# Reading an antibody interface with a YjdM C-terminal domain protein

## The starting interface

The starting design is an antibody Fv whose heavy and light chains both rest against a bacterial YjdM C-terminal domain-containing protein. All structures and mutation effects here are inferred from computational prediction, not measured.

Target sequence: MAEDRRVWKDAFGNELKDGDSVTAIKDLKVRGSSSVVKVGTKVKNIRLSEGDHDIDCKIEGFGAMQLKSEYIKKA

Starting design: VH: EVQLQQSGAELVRPGASVKLSCTASGFTFTYDRVHWVKQRPEQGLEWIGRILFRTGDARYAPKFQDKATITADTSSNTAYLQLSSLTSEDTAVYYCTRIDPVDVGFWDYWGQGTTLTVSS VL: DIQMTQTTSSLSASLGDRVTISCRASQDVWIYLNWYQQKPDGTVKLLIYYYKNLESGVPSRFSGSGSGTDYSLTISNLEQEDIATYFCQQDRKSPLTFGGGTKVEIK

The predicted pose of the binder on its target:
């Protein structure tokens, strides 16, 4: 019954909300690029996504990005 | 070479259950999300659901909530789709697909498909 | 659920033609619209991600455009290898949904 409502969590189970800051916990390869989002990169002002890509955000040097909860930790 | 290898064709009777498999070759599933997609000849593609390989957490399209069970087995590097209470509407080709664990985005590898025929 | 509609289920065109395939969403999907190609043998691959970006290895004759609810895939110069069925797909809101497909044939 409660599973009808989605709860967004980081890789450690902490609940995420719009406007949160997160950090990357792994190096992330960007599709179509040899550039990498390095572990420890801070991402501010996230937006929760209703799709399968958990959050929408902007990352300096990469622009608009979609991140999966498996790759992030709430700051 | 990186591939998703799916189990072979199945011919089953109405009311039975079936379990289809999708094994990664050339890499090991880690942070991957493995998706299952149904294709009927006249209906196009339907998303069934996906599993987070590392945690076993699955989400389903509402239409498939009571039909499908998606599981993962890390020891065999395999994801599974189990379909229950089969009817002729379940006759279809079933694809597994996944997103590279380090990539941000989309379905970049598709299995070859498994044909399921449900017939009296 | 967001319904994806491709009103043209099949089209025939000549080699070298410009072919445009339309896709309409029941709700705004922003940039979260992808295009897939399924060859006659069943092989599926990603062509376009986020409505306009070509996947690596996809010929430049493919392009995507659109916004909001209305999107298009264009093949600027149809080749024999482009005989396939093309599907749009949205990732704005779960459940993920596909258009019904548009089959492209050579006349």
């Amino acid at each position: 019954m409660a599973e009808d409502r989605r709860v967004w969590k980081d890789a450690f189970g902490n609940e995420l909300k719009d406007g949160d800051s997160v950090t990357a916990i792994k190096d992330l390869k960007v599709r179509g690029s040899s550039s990498v989002v390095k572990v420890g990169t801070k991402v501010k002002n996230i937006r929760l996504s209703e799709g399968d890509h958990d959050i929408d955000c902007k990352i300096e040097g990469f622009g608009a990005m979609q991140l999966k909860s498996e790759y992030i930790k709430k700051a | 070479e990186v591939q998703l290898q799916q189990s072979g064709a199945e011919l089953v009777r109405p009311g039975a259950s079936v379990k289809l498999s999708c094994t990664a070759s050339g890499f090991t599933f880690t942070y991957d999300r493995v998706h299952w997609v149904k294709q009927r000849p006249e209906q196009g593609l339907e998303w069934i659901g996906r599993i987070l390989f590392r945690t076993g957490d699955a989400r389903y399209a509402p239409k498939f909530q009571d039909k499908a069970t998606i599981t993962a087995d890390t020891s065999s590097n395999t994801a599974y789709l189990q379909l229950s209470s089969l009817t002729s509407e379940d006759t279809a080709v079933y694809y597994c697909t996944r997103i590279d664990p380090v990539d941000v985005g989309f379905w970049d590898y598709w299995g070859q498909g498994t044909t399921l025929t449900v017939s009296s | 659920d967001i319904q994806m509609t491709q009103t043209t289920s099949s089209l025939s065109a000549s080699l070298g033609d410009r072919v445009t395939i339309s896709c309409r969403a029941s709700q705004d999907v922003w940039i979260y619209l992808n295009w897939y190609q399924q060859k006659p043998d069943g092989t599926v691959k990603l062509l376009i991600y986020y409505y306009k970006n070509l996947e690596s290895g996809v010929p430049s004759r493919f392009s995507g455009s659109g916004s909001g609810t209305d999107y298009s895939l264009t093949i600027s110069n149809l080749e024999q290898e482009d005989i396939a069925t093309y599907f749009c797909q949205q990732d704005r809101k779960s459940p993920l949904t596909f258009g019904g497909g548009t089959k492209v044939e050579i006349k």

Binder residues carry H: for the heavy chain or L: for the light chain, and unprefixed residues belong to the target. Numbering runs sequentially along each chain rather than following an antibody scheme.

H:Arg33 forms salt bridges with an acidic patch made of Asp52, Asp54 and Glu70, while H:His35 and H:Arg50 also engage Asp52. CDR-L3 pairs its backbone with Glu50 and Gly51. CDR-H3 lies along Lys29, Arg31, Met65, Gln66 and Lys68, and H:Tyr31 leans against Lys26, Glu70 and Tyr71.

Each design is built on, and compared with, the best so far, called the incumbent.

## CDR-H3 and the light-chain loops

H:D103P + L:I31L + L:L96R, applied to the starting design, yields a far looser predicted binder. Originally, H:Asp103 and L:Ile31 only graze the target, and L:Leu96 sits against Asp52. The variant cannot be placed reliably, so contacts do not explain the loss. Proline may distort CDR-H3, or arginine may crowd position 96.

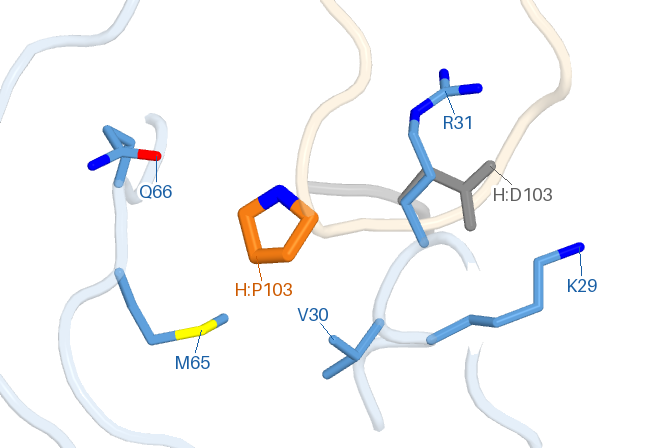
H:D103P, overlaid on the earlier pose near Lys29, Arg31 and Gln66, with the old side chain gray, the new one orange and target residues blue. In every panel, a dashed line is a polar contact in that particular model; the text counts only contacts that most of the models share.

Under H:V102S + H:V104E + L:S94L, predicted binding is better. H:Ser102 keeps the backbone hydrogen bond to Lys29 and adds contact with Tyr71. Position 104 leaves Met65 and Gln66 for Arg31, a plausible neighbor for glutamate, although H:Asp108 loses its salt bridge there. L:Leu94 preserves the backbone bond to Glu50 and now covers Gly51 and Asp52. Extra packing around intact backbone bonds may explain the gain. All three mutations enter the incumbent.

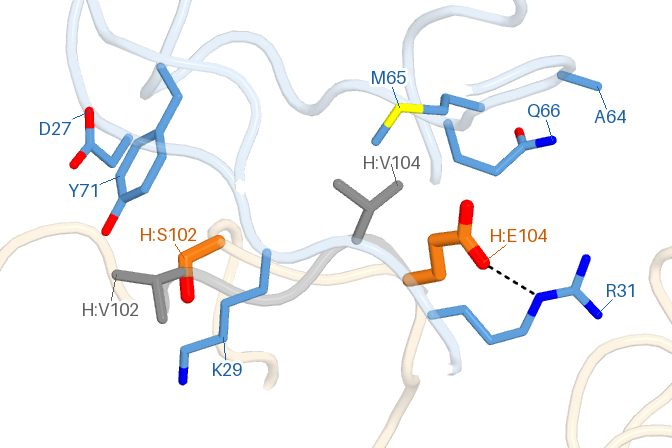
H:V102S + H:V104E beside Lys29, Arg31, Met65, Gln66 and Tyr71.

The predicted effect of H:L52S + H:E104G + L:I31S on binding is neutral. H:Ser52 hydrogen-bonds to Glu70, which leucine only brushed, while H:Gly104 gives up Arg31 and L:Ser31 loses a faint contact with Gln66. Gain and loss may cancel, and the incumbent stays.

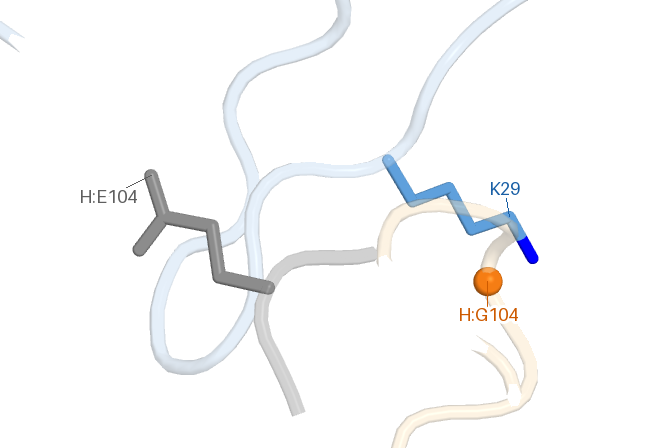
H:E104G near Lys29, with the old binder overlaid on the new pose.

## CDR-H1 and the acidic patch

H:Y31R + H:R33N + L:K93H yields a much looser binder in the prediction. In the incumbent, H:Tyr31 touches Glu70 and Tyr71, H:Arg33 bridges the acidic patch, and L:Lys93 lies against Glu50. No dependable pose emerges for comparison. Losing arginine is a plausible cause, since asparagine has neither its charge nor its reach.

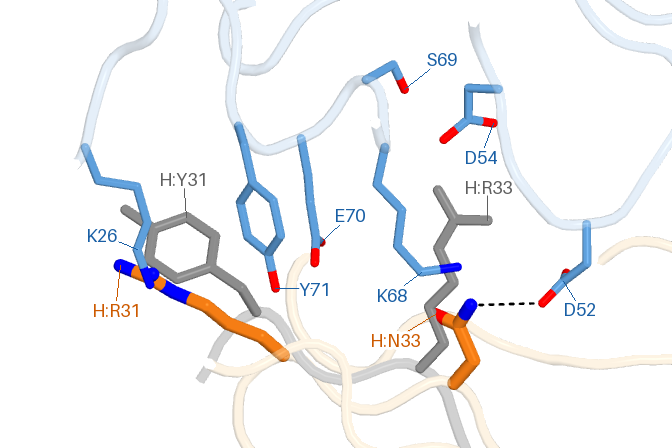
H:Y31R + H:R33N with Lys26, Asp52, Asp54, Glu70 and Tyr71.

Under H:Y31F + H:R33T + H:D100K, modelled binding is far worse. H:Phe31 still meets Tyr71, but H:Thr33 offers only a hydrogen bond to Glu70 in place of arginine's salt bridges. Reversing the charge at position 100 trades a salt bridge with Lys29 for likely repulsion from Arg31. H:Arg59 takes up Asp52 and Asp54, apparently without making up the difference.

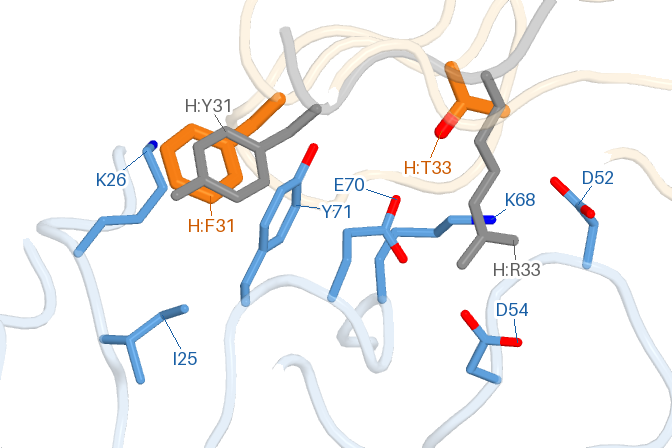
H:Y31F + H:R33T facing Lys26, Asp52, Asp54, Glu70 and Tyr71.

The computed effect of H:R33K + L:I31P + L:L94I is strongly negative. Lysine retains the salt bridges to Asp52 and Asp54 but misses Glu70. L:Ile94 keeps leucine's contacts and adds Arg6, while L:Pro31 makes no lasting contact. This suggests that spanning the patch takes arginine's broad guanidinium group as well as its charge, though proline could also disturb CDR-L1. None of these position 33 designs is retained.

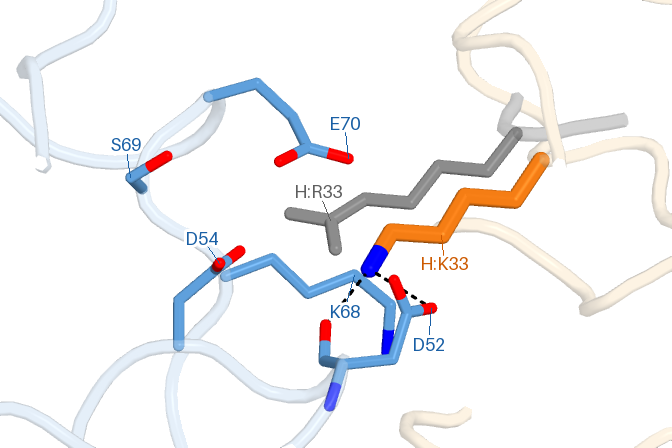
H:R33K among Asp52, Asp54, Lys68 and Glu70.

## Around Tyr71 and the Asp52 loop

H:Y31T + H:S102T + L:Y32W yields a binder predicted to match the incumbent. H:Thr31 largely releases Glu70 and Tyr71, and H:Thr102 keeps only the backbone bond to Lys29. L:Trp32 loses His53, preserves the hydrogen bond to Asp56 and spreads onto Ala64 and Met65. Its larger ring may offset the packing lost by the heavy chain.

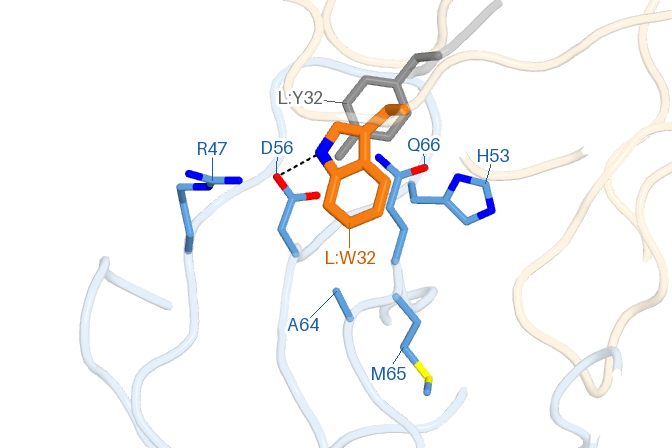
L:Y32W beside His53, Asp56, Ala64, Met65 and Gln66.

Under H:R50H + H:P101A + L:D91V, predicted binding is essentially unaffected. Histidine turns a salt bridge with Asp52 into a hydrogen bond, and alanine keeps Lys68 and Glu70 but drops Tyr71. L:Val91 forfeits hydrogen bonds to Asp52 and His53. Those bonds may bring little net benefit, because burying an aspartate beside an acidic loop has its own cost.

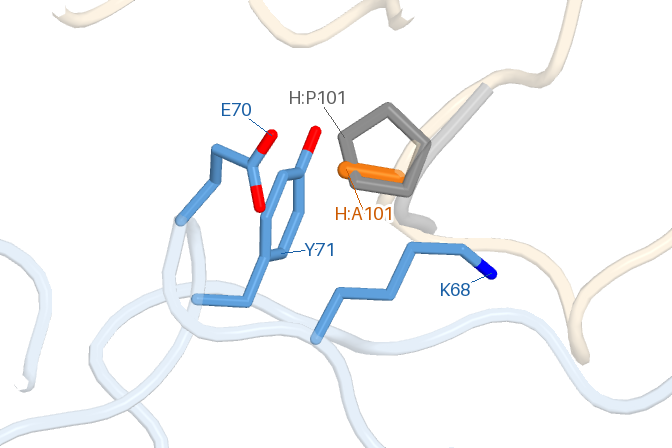
H:P101A next to Lys68, Glu70 and Tyr71.

The expected effect of H:R50Y + L:Y32K + L:D91Y is neutral. Both new tyrosines merely skim Asp52, replacing a salt bridge and hydrogen bonds, and H:Arg33 also loses its salt bridge to that residue. L:Lys32 gives up His53 and Gln66 but pairs its charge with Asp56, which may compensate.

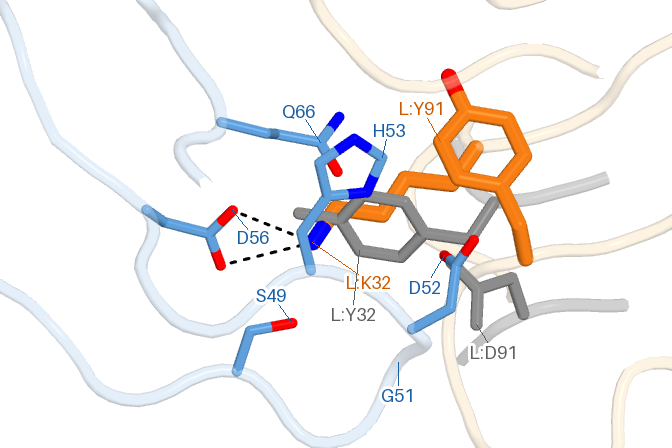
L:Y32K + L:D91Y near Gly51, Asp52, His53, Asp56 and Gln66.

H:Y31L + H:L52V + L:L96E gives a binder computed to be about equivalent to the incumbent. H:Leu31 replaces ring packing with a backbone hydrogen bond to Tyr71, H:Val52 settles against Glu70, and L:Glu96 brings negative charge close to Asp52. The pose shifts and other like charges approach each other, so the contacts do not readily explain the tie. The incumbent outlasts all four of these designs.

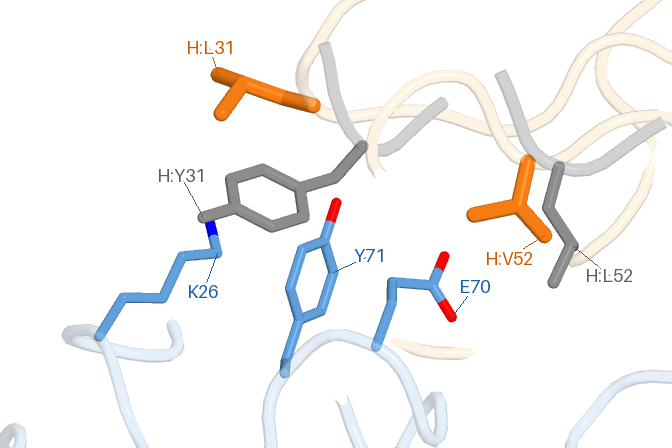
H:Y31L + H:L52V with Lys26, Glu70 and Tyr71.

## CDR-H2, CDR-H3 and their neighbors

Under H:R54L + H:E104L + L:R92K, modelled binding is better. H:Arg54 had no stable partner, whereas leucine rests on Ala11 and Glu70. H:Leu104 leaves Arg31 for Leu28, Met65 and Tyr71, a nonpolar cluster that suits it chemically. L:Lys92 loses a salt bridge to Glu50 but holds the backbone bond to Gly51. Burial of hydrophobic surface is the likely benefit, although no mutation is isolated. This design becomes the incumbent.

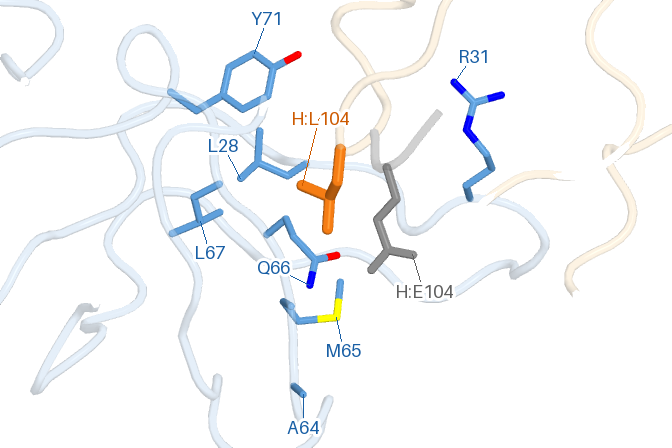
H:E104L among Leu28, Arg31, Met65 and Tyr71.

The predicted effect of H:P101D + H:G105S + H:W107F is negative. H:Asp101 exchanges a backbone bond to Lys26 for salt bridges with Lys26 and Lys29. H:Ser105 reaches His53, and position 107 stays out of steady contact. Meanwhile, H:Arg33 loses its hydrogen bond to Ser69 and its packing against Glu70. Replacing proline and glycine may reshape the loop at a cost the new salt bridges cannot repay.

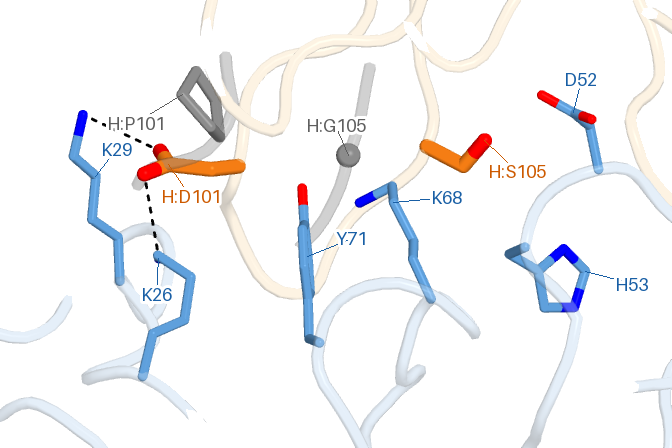
H:P101D + H:G105S near Lys26, Lys29, His53 and Lys68.

H:Y31W + H:P101E + L:Y49F, applied to the same incumbent, yields a looser predicted binder. Tryptophan retains tyrosine's packing partners, while L:Phe49 lets go of Arg31. H:Glu101 pairs with Lys26 and Lys29, and H:Arg33 again loses the same contacts. The repetition suggests that drawing position 101 toward these lysines disturbs the fit nearby.

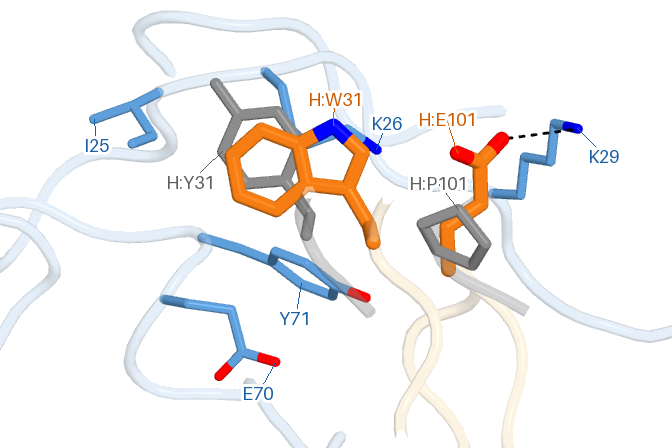
H:Y31W + H:P101E beside Lys26, Lys29, Glu70 and Tyr71.

Under H:R59I + H:D108F + L:L94V, computed binding is worse. Isoleucine removes a positive charge near Arg6 but also most of the contact with it. H:Phe108 scarcely reaches Arg31, like the aspartate before it, and the shorter L:Val94 no longer covers Asp52. Lost packing may outweigh the relief of repulsion, and the incumbent stands.

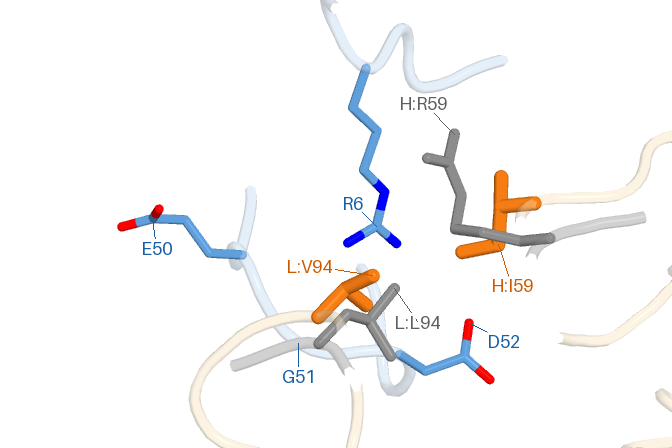
H:R59I + L:L94V with Arg6, Glu50, Gly51 and Asp52.

## From Glu70 across to Gln66

The effect of H:Y31K + H:R33Q + H:L54I on predicted binding is strongly negative. H:Lys31 loses the ring's packing, H:Ile54 withdraws from Ala11 and Glu70, and neutral H:Gln33 only brushes Asp52 and Lys68. All three positions lose contact, but the size of the drop matches the other designs lacking H:Arg33.

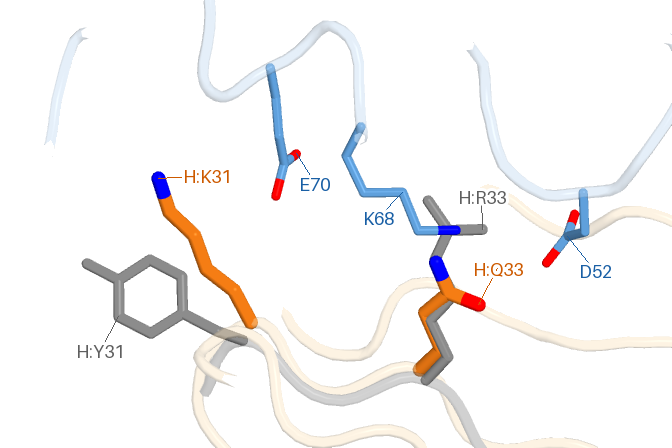
H:Y31K + H:R33Q near Asp52, Lys68 and Glu70, with the old binder overlaid on the new pose.

H:Y31K + H:D108G + L:Y50R yields a binder expected to be looser. Here H:Lys31 reaches Glu70 and Tyr71 but not Lys26, and position 108 remains marginal. L:Arg50 hydrogen-bonds to Gln66 where tyrosine packed against it. Lost aromatic packing or a floppier CDR-H3 could be responsible. The drop is smaller than in the previous design, suggesting that H:Y31K alone does not explain that one.

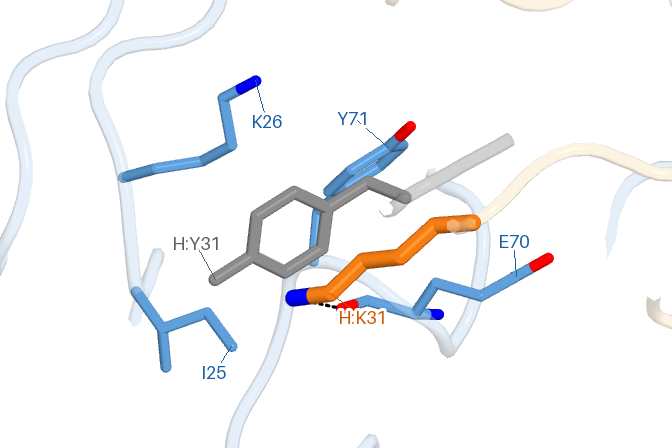
H:Y31K beside Ile25, Lys26, Glu70 and Tyr71.

Under H:D100Q + H:G105T + L:Y50R, predicted binding is worse. Position 100 hardly touches the target before or after. H:Thr105 presses against His53 and Gln66, and L:Arg50 again swaps packing for a hydrogen bond. CDR-H3 loses its backbone bonds to Lys26 and Lys29, so a side chain at position 105 may displace the loop, though L:Y50R is also suspect.

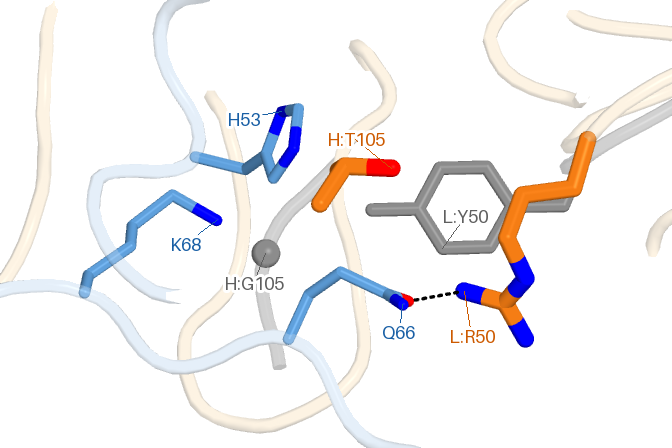
H:G105T + L:Y50R with His53, Gln66 and Lys68.

The modelled effect of H:L104F + L:Y49G + L:L94Y is neutral. H:Phe104 keeps Leu28 and Met65 and trades Tyr71 for Val30, Val37 and Leu67. L:Tyr94 adds contact with Arg6 and a hydrogen bond to Asp52, while L:Gly49 abandons Arg31. The larger rings appear to fit, with any benefit perhaps offset by that loss. The incumbent is kept.

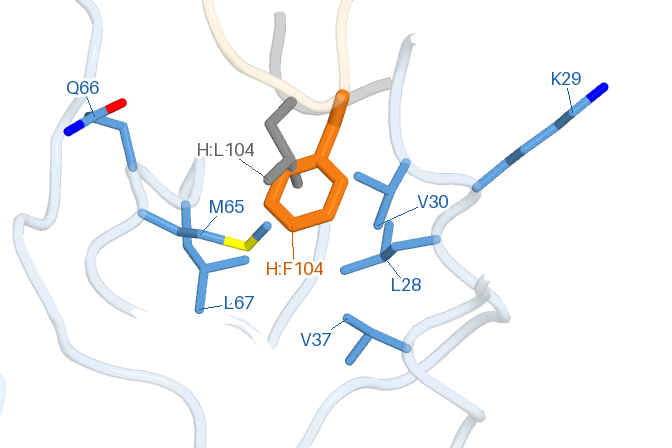
H:L104F among Leu28, Val30, Val37, Met65 and Leu67.

## The whole complex

The best design overall carries H:R54L + H:V102S + H:V104L + L:R92K + L:S94L, with position 104 reaching leucine by way of glutamate. Its interface is modelled with confidence, and it is predicted to bind far better than the starting design.

Final design: VH: EVQLQQSGAELVRPGASVKLSCTASGFTFTYDRVHWVKQRPEQGLEWIGRILFLTGDARYAPKFQDKATITADTSSNTAYLQLSSLTSEDTAVYYCTRIDPSDLGFWDYWGQGTTLTVSS VL: DIQMTQTTSSLSASLGDRVTISCRASQDVWIYLNWYQQKPDGTVKLLIYYYKNLESGVPSRFSGSGSGTDYSLTISNLEQEDIATYFCQQDKKLPLTFGGGTKVEIK

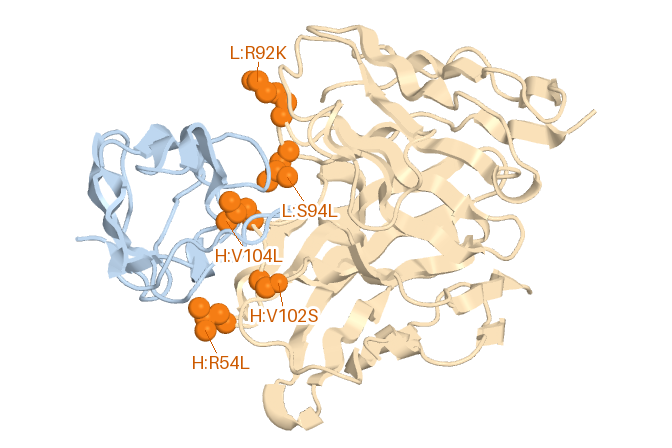
The final complex, with the target pale blue, the binder pale orange and side chains that differ from the start as orange spheres.

## What this target wants from a binder

Above all, the predictions favor H:Arg33 spanning Asp52, Asp54 and Glu70. Every design that replaces it, even with lysine, fares far worse, although each carries other mutations too.

Around that anchor, they favor hydrophobic packing: leucine or possibly phenylalanine at H:104 against Leu28 and Met65, leucine at H:54 against Ala11 and Glu70, and leucine or possibly tyrosine at L:94 over Gly51 and Asp52. Both improved designs preserve the backbone bonds from H:102 to Lys29 and from CDR-L3 to Glu50 and Gly51. Positions H:50, L:32 and L:91 appear to accept varied chemistry.

The predictions disfavor designs with an acid at H:101, serine or threonine in place of H:Gly105, arginine at L:50, or a replacement for H:Asp108. These changes also occur only in combination, but they suggest that a new salt bridge or hydrogen bond is worth little if the surrounding loops lose their fit.